# Design review: a minibinder against an anti-sigma factor antagonist

The target was an anti-sigma factor antagonist from Streptosporangiaceae, possibly a single domain of it.

Target sequence: MAIPLEITVSDHQAASVVALAGELDIATGDVLRGAIRDLIQRGRVRLVVDASVLQFCDSYGLEALLEMHDTLREAGGSMCLAGVHGVLRLVLDVTGTETLKIRPTPAEALADVLVAPVRDVTMSERRERPALSGLA

The starting design was an 80-residue minibinder: MKIEFLGGKFIDFEKDGKRYLLILGRVMFDDVIYPGFLIYDIDEKHAIVIFNFKDDEQVLRLIFKSEDEFEVRPVPENDQ

Co-folded model of the target and the binder:
């Protein structure tokens, strides 16, 4: 039984790159969630999600990305997407979401997450108005 | 000519005080399946469908006036 989403993780200083290949959808969203939760348990909370060779993403896949962004933020970390292309890039451009940060390359995304401030997870957080509601 | 979204999930979002519905996935256009998305403006009751047609992205705006009536307009890009 072939896995339509393959995930490769590589560590770079305090950050990790999560490279996605194949399709991110209702059938594979839990593969992404599991991989990111494992990284969080290892204390890796500065993540680049590399979508350079991601061939397909639907609304369920986008929801998984939004959920993982929120999970990483609640753990005091951050997430930046790299190499987003095709209709997924257009969706993110058109919606104007400030939730998912995007950079053209993994190197640029790594620079972003390595300099991002660590949020204090023990303090109340003032929520900004989101561009996307991931709760649907 | 027909356009049909092949399943999916609507995601609510808000931009500049306006409410929208988004579905991202696969769209059938003239019996061929492409990756694409639809954004529905709840207040103005029109939809934008964007999909990757041939080698260029084809952007079609469907403006729904009723359940049975719509018109198609090309959209140059990022209209919201």
């Amino acid at each position: 039984m072939a896995i339509p989403l393959e995930i490769t993780v590589s560590d770079h200083q305090a950050a990790s790159v999560v490279a996605l290949a194949g399709e991110l959808d209702i059938a594979t969203g839990d593969v992404l969630r599991g991989a990111i939760r494992d990284l969080i348990q290892r204390g890796r909370v500065r993540l680049v999600v590399d979508a350079s060779v991601l061939q397909f993403c639907d609304s369920y896949g986008l929801e998984a990305l939004l959920e993982m962004h929120d999970t990483l933020r609640e753990a005091g970390g951050s997430m930046c997407l790299a190499g987003v292309h095709g209709v997924l890039r257009l969706v993110l451009d058109v919606t104007g979401t400030e939730t998912l940060k995007i950079r053209p390359t993994p190197a640029e995304a790594l620079a972003d997450v390595l300099v991002a401030p660590v949020r204090d997870v023990t303090m109340s957080e003032r929520r900004e108005r989101p561009a996307l509601s991931g709760l649907a | 000519m027909k356009i049909e979204f092949l399943g999916g999930k609507f995601i609510d979002f808000e931009k500049d005080g306006k409410r929208y519905l988004l579905i991202l996935g696969r769209v059938m256009f003239d019996d061929v399946i492409y990756p694409g998305f639809l954004i529905y403006d709840i207040d103005e009751k029109h939809a934008i469908v964007i999909f990757n047609f041939k080698d260029d992205e084809q952007v079609l705006r469907l403006i729904f006036k009723s359940e049975d009536e719509f018109e198609v307009r090309p959209v140059p890009e990022n209209d919201q």

Every structure here was computed, and every effect on binding is a prediction from those structures rather than a measurement.

The binder lay with its β-strands against the target's helices. Binder L24 made backbone hydrogen bonds with target S59, with binder K9 and I11 alongside. Binder L22, P35, F37 and I39 covered a hydrophobic patch of target V87, L90, V91 and V94. Nearby, binder F13 met target T95, and binder K15 hydrogen-bonded to the backbone of target V94. Binder R26 formed a salt bridge with target E23.

Each variant was built on the running best, initially this design, and compared with it. All swaps refer to binder positions.

## The second strand and the target's tail

Our model estimated that D12→S/K15→F/E57→F greatly diminished binding. The variant could not be placed reliably, so its contacts were unknown. Phenylalanine cannot donate the side-chain hydrogen bond that K15 gave to target V94, which may have contributed.

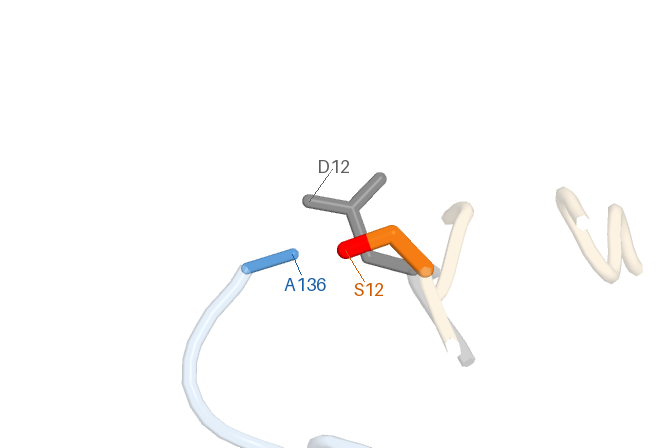
D12→S near target A136, with the variant overlaid on the earlier pose, the old side chain gray, the new one orange and the target blue. The close-ups each come from a single predicted structure, whose polar contacts are dashed; the discussion ignores those that don't recur across predictions.

In this model, D12→P/N52→Q/E57→F appeared to improve binding, and it became the running best. E57 had made no lasting contact, whereas F57 lay against target G86, V87 and L90, plausibly extending the hydrophobic interface. P12 settled against G134 in the target's C-terminal tail, while Q52 stayed peripheral. E57→F had also been in the previous variant, so it was no guarantee of a gain.

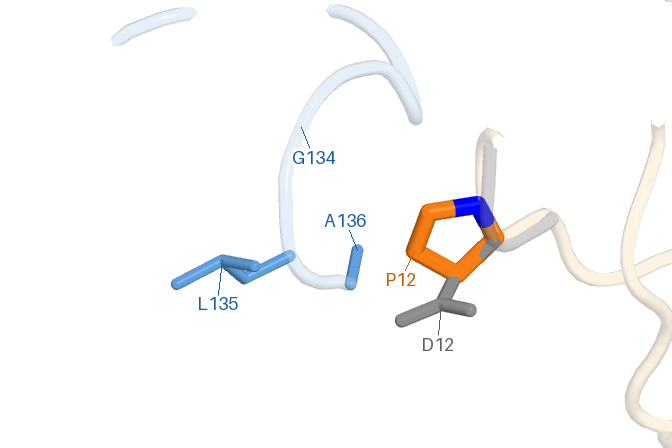
D12→P beside target G134, L135 and A136.

For P12→Q/K15→T/Q52→V, the predicted verdict was severe impairment, with no dependable placement. P12 had rested on target G134, and K15 had reached target V94 and T95. Threonine may have been too short to replace that lysine.

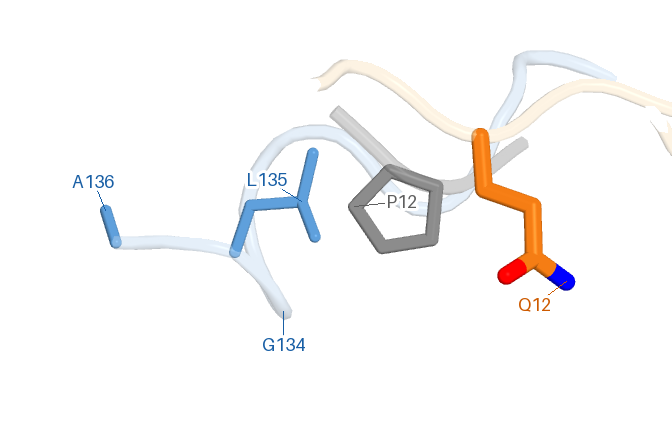
P12→Q beside target G134, L135 and A136.

## Around target S59

When I11→L/L24→I/G25→S was introduced, the predicted complex was much weaker and adopted a different pose. L24 had contacted target C57, D58 and L62. I24 instead met target S59, Y60 and E63 without the backbone hydrogen bonds, and S25 now bonded to S59. L11 left target S59 and only grazed L66. The strand had apparently slipped out of register.

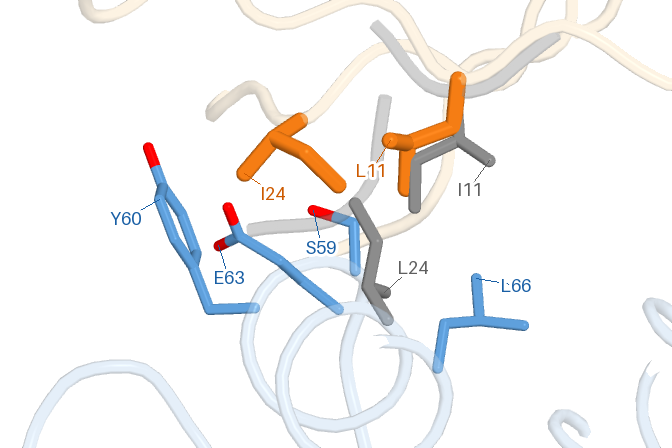
L24→I and I11→L near target S59, Y60, E63 and L66, with the old binder overlaid on the new pose.

Our model estimated that G8→D/I11→L/I23→N/K54→G boosted binding, and this variant became the running best. Where G8 had only brushed target Y60, D8 hydrogen-bonded to it. L11 widened the contact at its position from target S59 to include L62 and E63. N23 and G54 added no notable contacts, so positions 8 and 11 were the likelier contributors, although neither was tested alone.

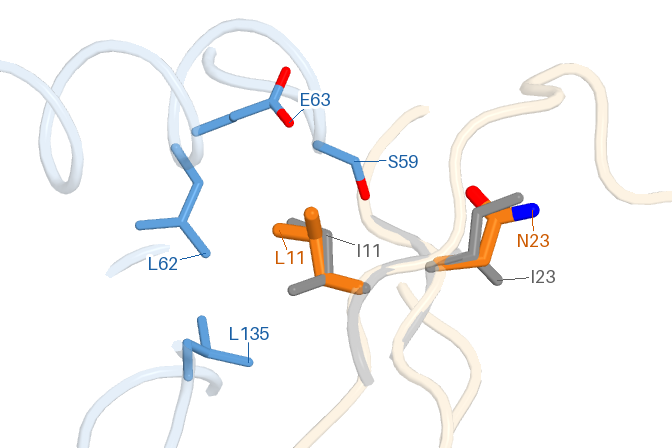
I11→L and I23→N near target S59, L62, E63 and L135.

In this model, L22→V/L24→I/F70→Y appeared to leave the binder worse at binding. The shorter V22 kept target V91 but lost L135. I24 retained its bonds to target S59 this time, trading C57 for V91. Binder K15 also lost its hydrogen bond, while position 70 stayed outside the interface. Branching near the backbone may have fitted this central region less well than leucine did.

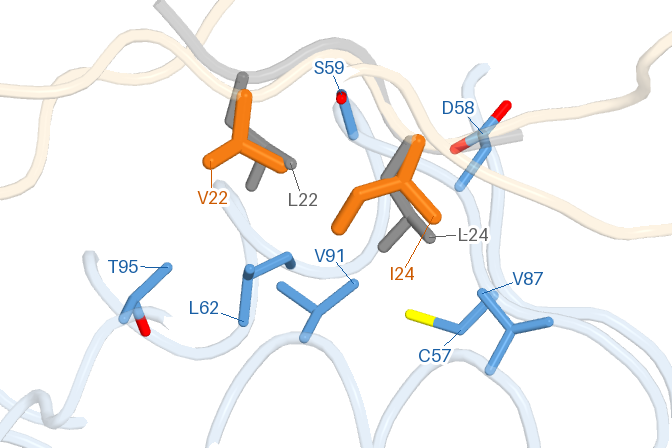
L24→I and L22→V among target C57, D58, S59, L62 and V91.

## The hydrophobic patch and its borders

The computed verdict on F37→L/I39→L/F57→L was impaired binding. Position 37 lost target L90, position 39 loosened its contact with V94, and position 57 lost G86 and V87. All three remained hydrophobic, which suggested that size and shape mattered here too.

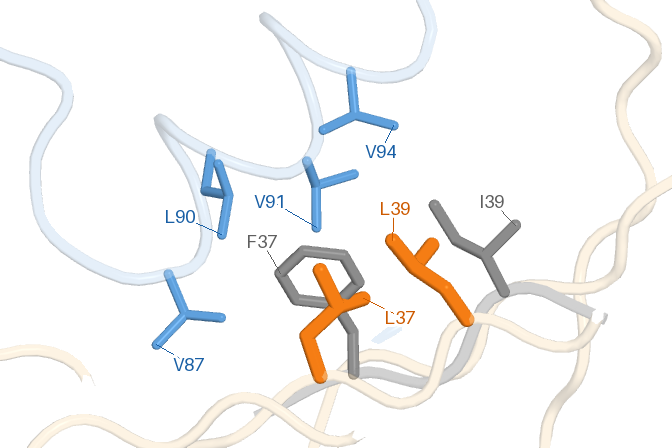
F37→L and I39→L facing target V87, L90, V91 and V94.

With K9→Q/R26→V/P35→L/F37→Q, the complex was predicted to be far weaker, and no trustworthy pose emerged. The swaps removed the charges that had paired with target E63 and E23, and put a polar amide where F37 had covered target V87, L90 and V91. Their separate costs were unclear.

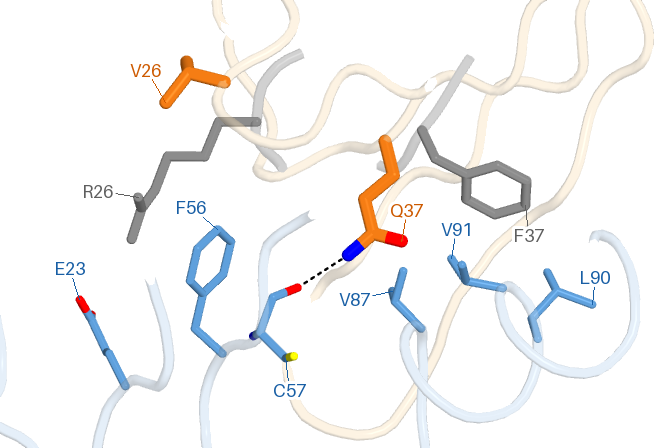
F37→Q and R26→V near target E23, F56, V87, L90 and V91.

Our model estimated that D8→E/F13→A/E14→N/K15→H diminished binding. Alanine could not span target T95, G134 and L135 as F13 had. Positions 8, 14 and 15 lost their hydrogen bonds to target Y60, G134 and V94, respectively. Even the longer acid at position 8 did not stand in for aspartate.

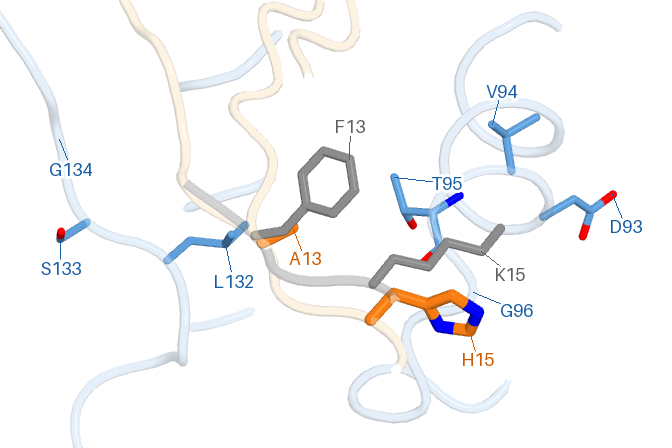
K15→H and F13→A near target V94, T95, G96 and G134.

In this model, D8→W/R26→H/Q52→M appeared to worsen binding, and the pose shifted. H26 still lay against target F56 but, being shorter and mostly uncharged, made no salt bridge with E23. W8 lost target Y60. M52 gained a firmer contact with target V87, evidently not enough to compensate.

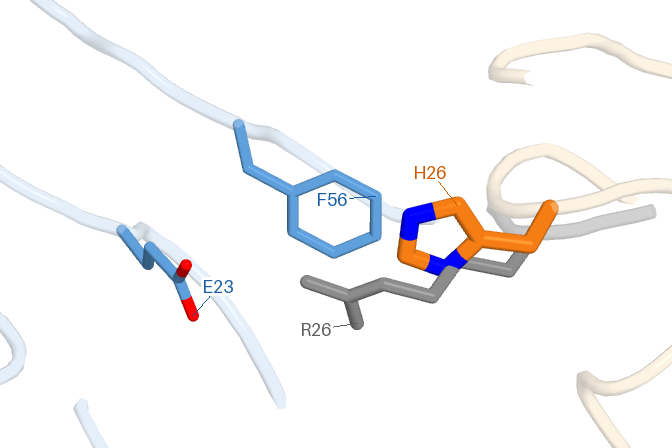
R26→H beside target E23 and F56.

For F13→W/K15→P/Q80→E, the predicted verdict was impairment. The larger W13 kept target T95 but lost G134 and L135. P15, with no hydrogen-bond donor, lost target V94, and E80 gave up a marginal contact with the same residue.

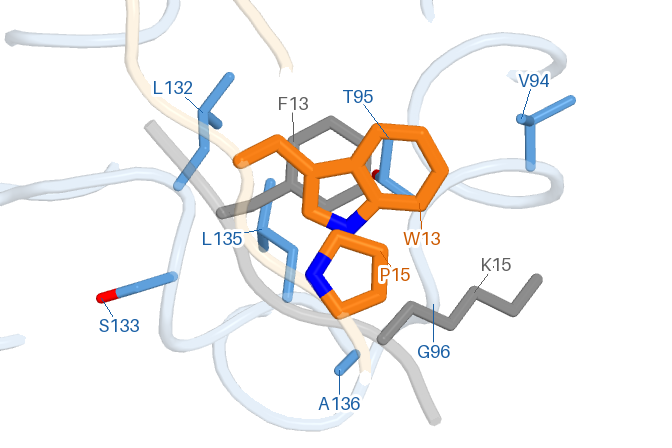
F13→W and K15→P near target V94, T95, G96 and L135.

When K9→W/L24→K/R26→W/F37→V was introduced, the modelled complex was much weaker and its arrangement uncertain. Likely costs included a charge where L24 had met target L62, less cover for the hydrophobic patch, and the loss of the charges facing target E63 and E23.

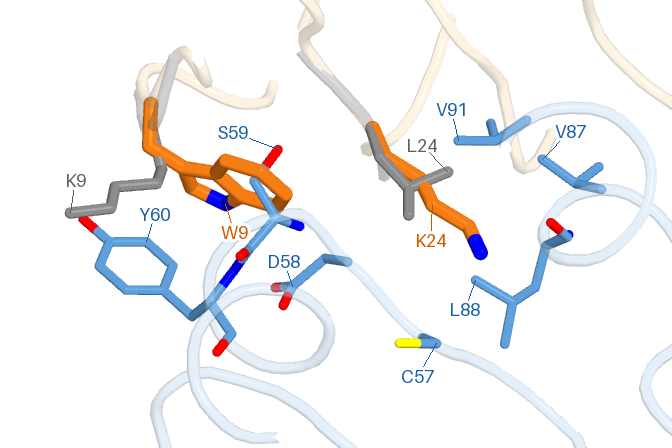
L24→K and K9→W near target C57, D58, S59 and Y60, with the variant overlaid on the earlier pose.

Our model estimated that D8→F/K15→T/L22→R sharply diminished binding, with a shifted pose. L22 had sat against target V91 and L135, whereas R22 hydrogen-bonded to T95. F8 and T15 lost their predecessors' hydrogen bonds, and binder I39 and I50 came away from target V94 and L90. A long, charged side chain probably suited this nonpolar site poorly.

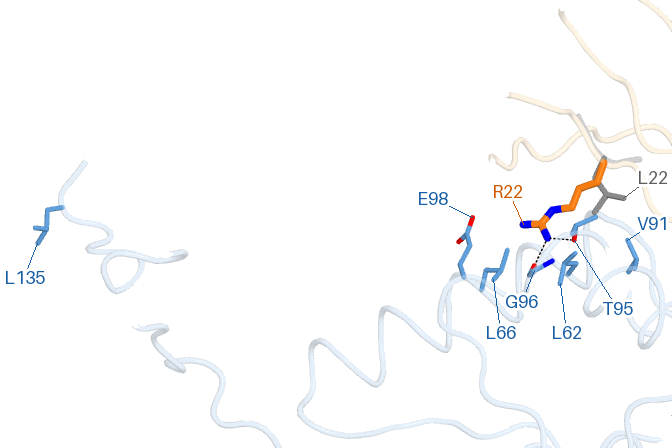
L22→R near target L62, V91, T95 and L135.

## The binder's N-terminal loop and adjoining strand

In this model, L11→Y/P12→Y/F13→N appeared to leave the binder far worse at binding. Y11 and Y12 made new hydrogen bonds to the backbone of target S59 and S133. However, position 11 lost target L62 and E63, and position 13 lost G134 and L135. Binder L24, I39 and I50 also lost hydrophobic contacts, which seemingly outweighed the added bonds.

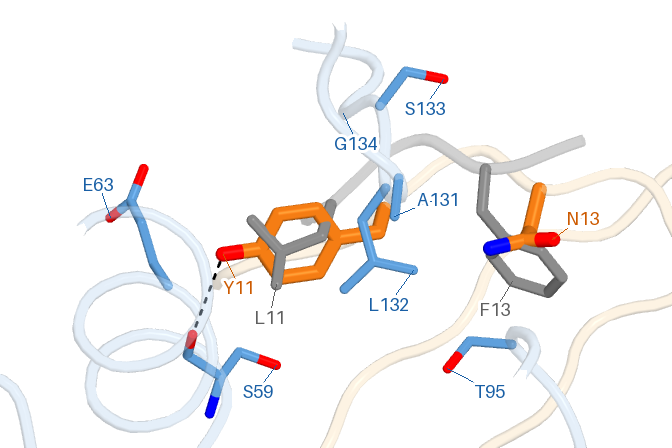
L11→Y and F13→N near target S59, E63, T95 and S133.

The computed verdict on K9→L/E14→D/Q52→G was essentially no change, and the running best was retained. L9 gave up the salt bridge with target E63 but kept the backbone bond to S59 and still lay against S59, Y60 and E63. D14 bonded to target S133 instead of G134, and position 52 remained marginal. The charge at position 9 thus seemed dispensable in this combination.

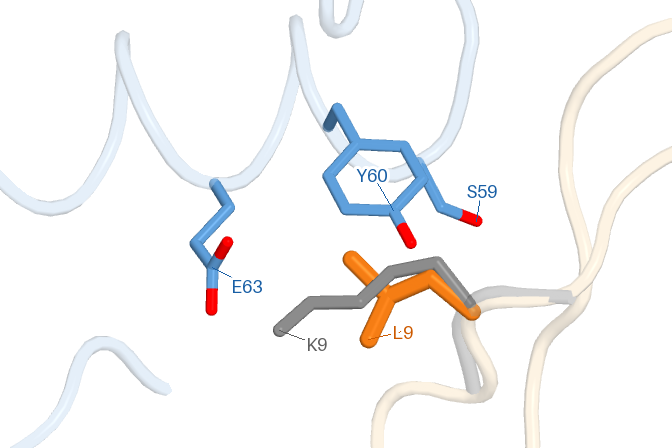
K9→L beside target S59, Y60 and E63.

With D8→Y/K9→R/F57→M, the predicted complex was weaker. R9 and M57 reproduced the contacts of the residues they replaced. The clearest difference was the lost hydrogen bond from position 8 to target Y60, although subtler changes in fit could not be excluded.

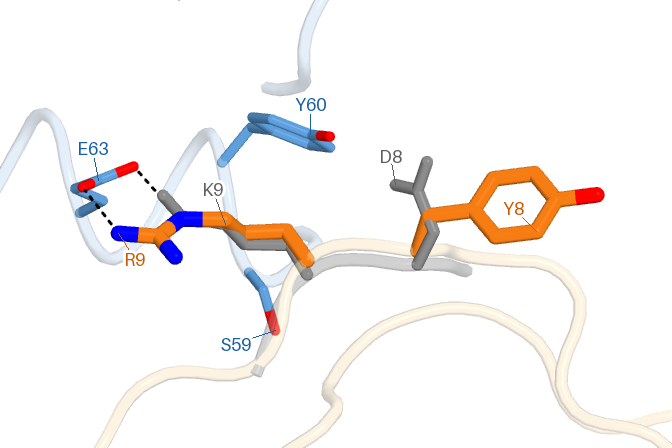
K9→R and D8→Y near target S59, Y60 and E63.

Our model estimated that D8→P/P12→Q/R26→W reduced binding. P8 and W26 touched target Y60 and F56, but the hydrogen bond to Y60 and the salt bridge to E23 were gone. Q12, like P12, only skimmed the target's tail. Nonpolar contact apparently did not make up for the lost polar pairings.

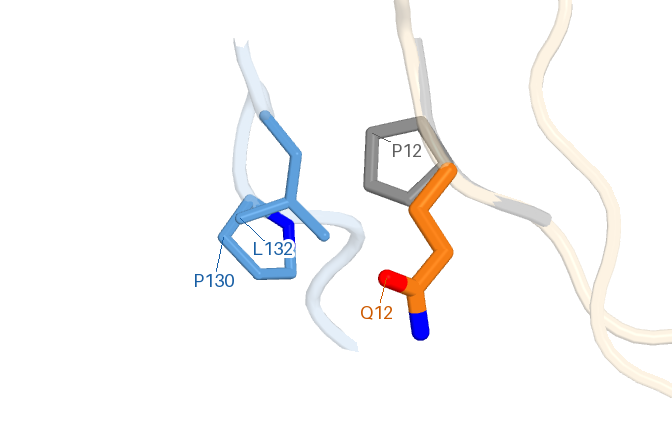
P12→Q near target P130 and L132, with the old binder overlaid on the new pose.

In this model, K9→F/L11→Y/F37→R/F57→H appeared to make binding far worse, leaving no credible pose to inspect. R37 and H57 replaced the phenylalanines over target V87 and L90 with charged or polar groups, a plausible cause. The bulkier Y11 may also have fitted poorly beside target L62.

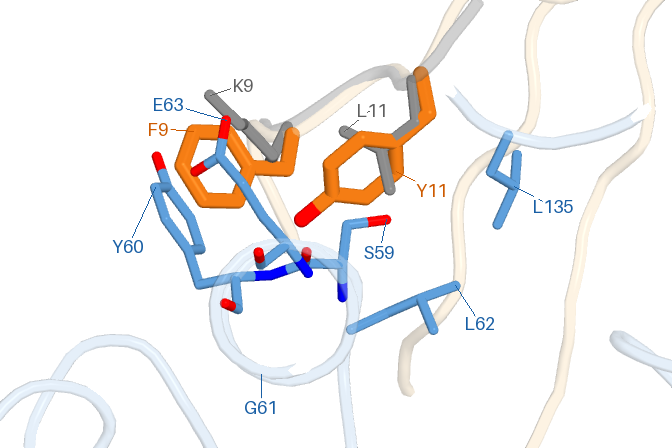
L11→Y and K9→F near target S59, Y60, L62 and E63, with the variant overlaid on the earlier pose.

## The whole interface

The best design overall carried G8→D/I11→L/D12→P/I23→N/N52→Q/K54→G/E57→F. It was predicted to bind far better than the starting design, with a confidently modelled interface.

Final sequence: MKIEFLGDKFLPFEKDGKRYLLNLGRVMFDDVIYPGFLIYDIDEKHAIVIFQFGDDFQVLRLIFKSEDEFEVRPVPENDQ

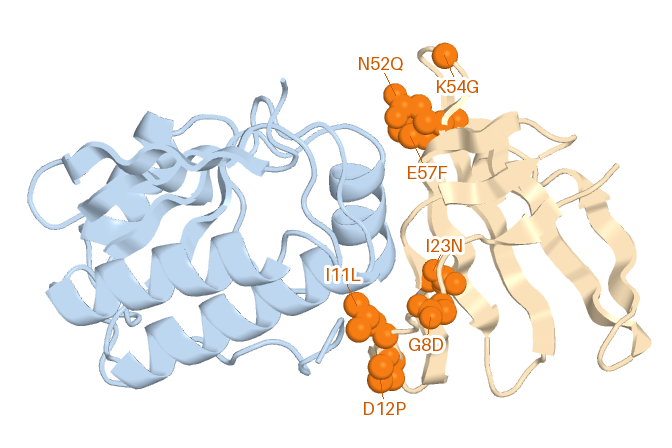
The final complex, with the target pale blue, the binder pale orange and the side chains that differ from the start as orange spheres.

Because swaps always came in groups, preferences at single positions are inferences. The predictions favored broad hydrophobic cover of target V87, L90, V91 and V94, supplied by binder F37 and F57 with L22, I39 and I50. Around target S59 and L62, they favored leucines at binder positions 11 and 24, with the backbone of 24 bonded to S59. Phenylalanine at 13 linked target T95 to the tail better than the smaller or larger alternatives.

At the edges, the predictions favored binder D8 for target Y60, K15 for the backbone of V94, and R26 for E23. Every variant that replaced one of these fared worse. Binder positions 9, 14 and 52 looked more tolerant. The changes to avoid were charged, polar or smaller residues over the hydrophobic patch, tyrosine at 11, isoleucine or lysine at 24, and new hydrogen bonds gained at the expense of central packing.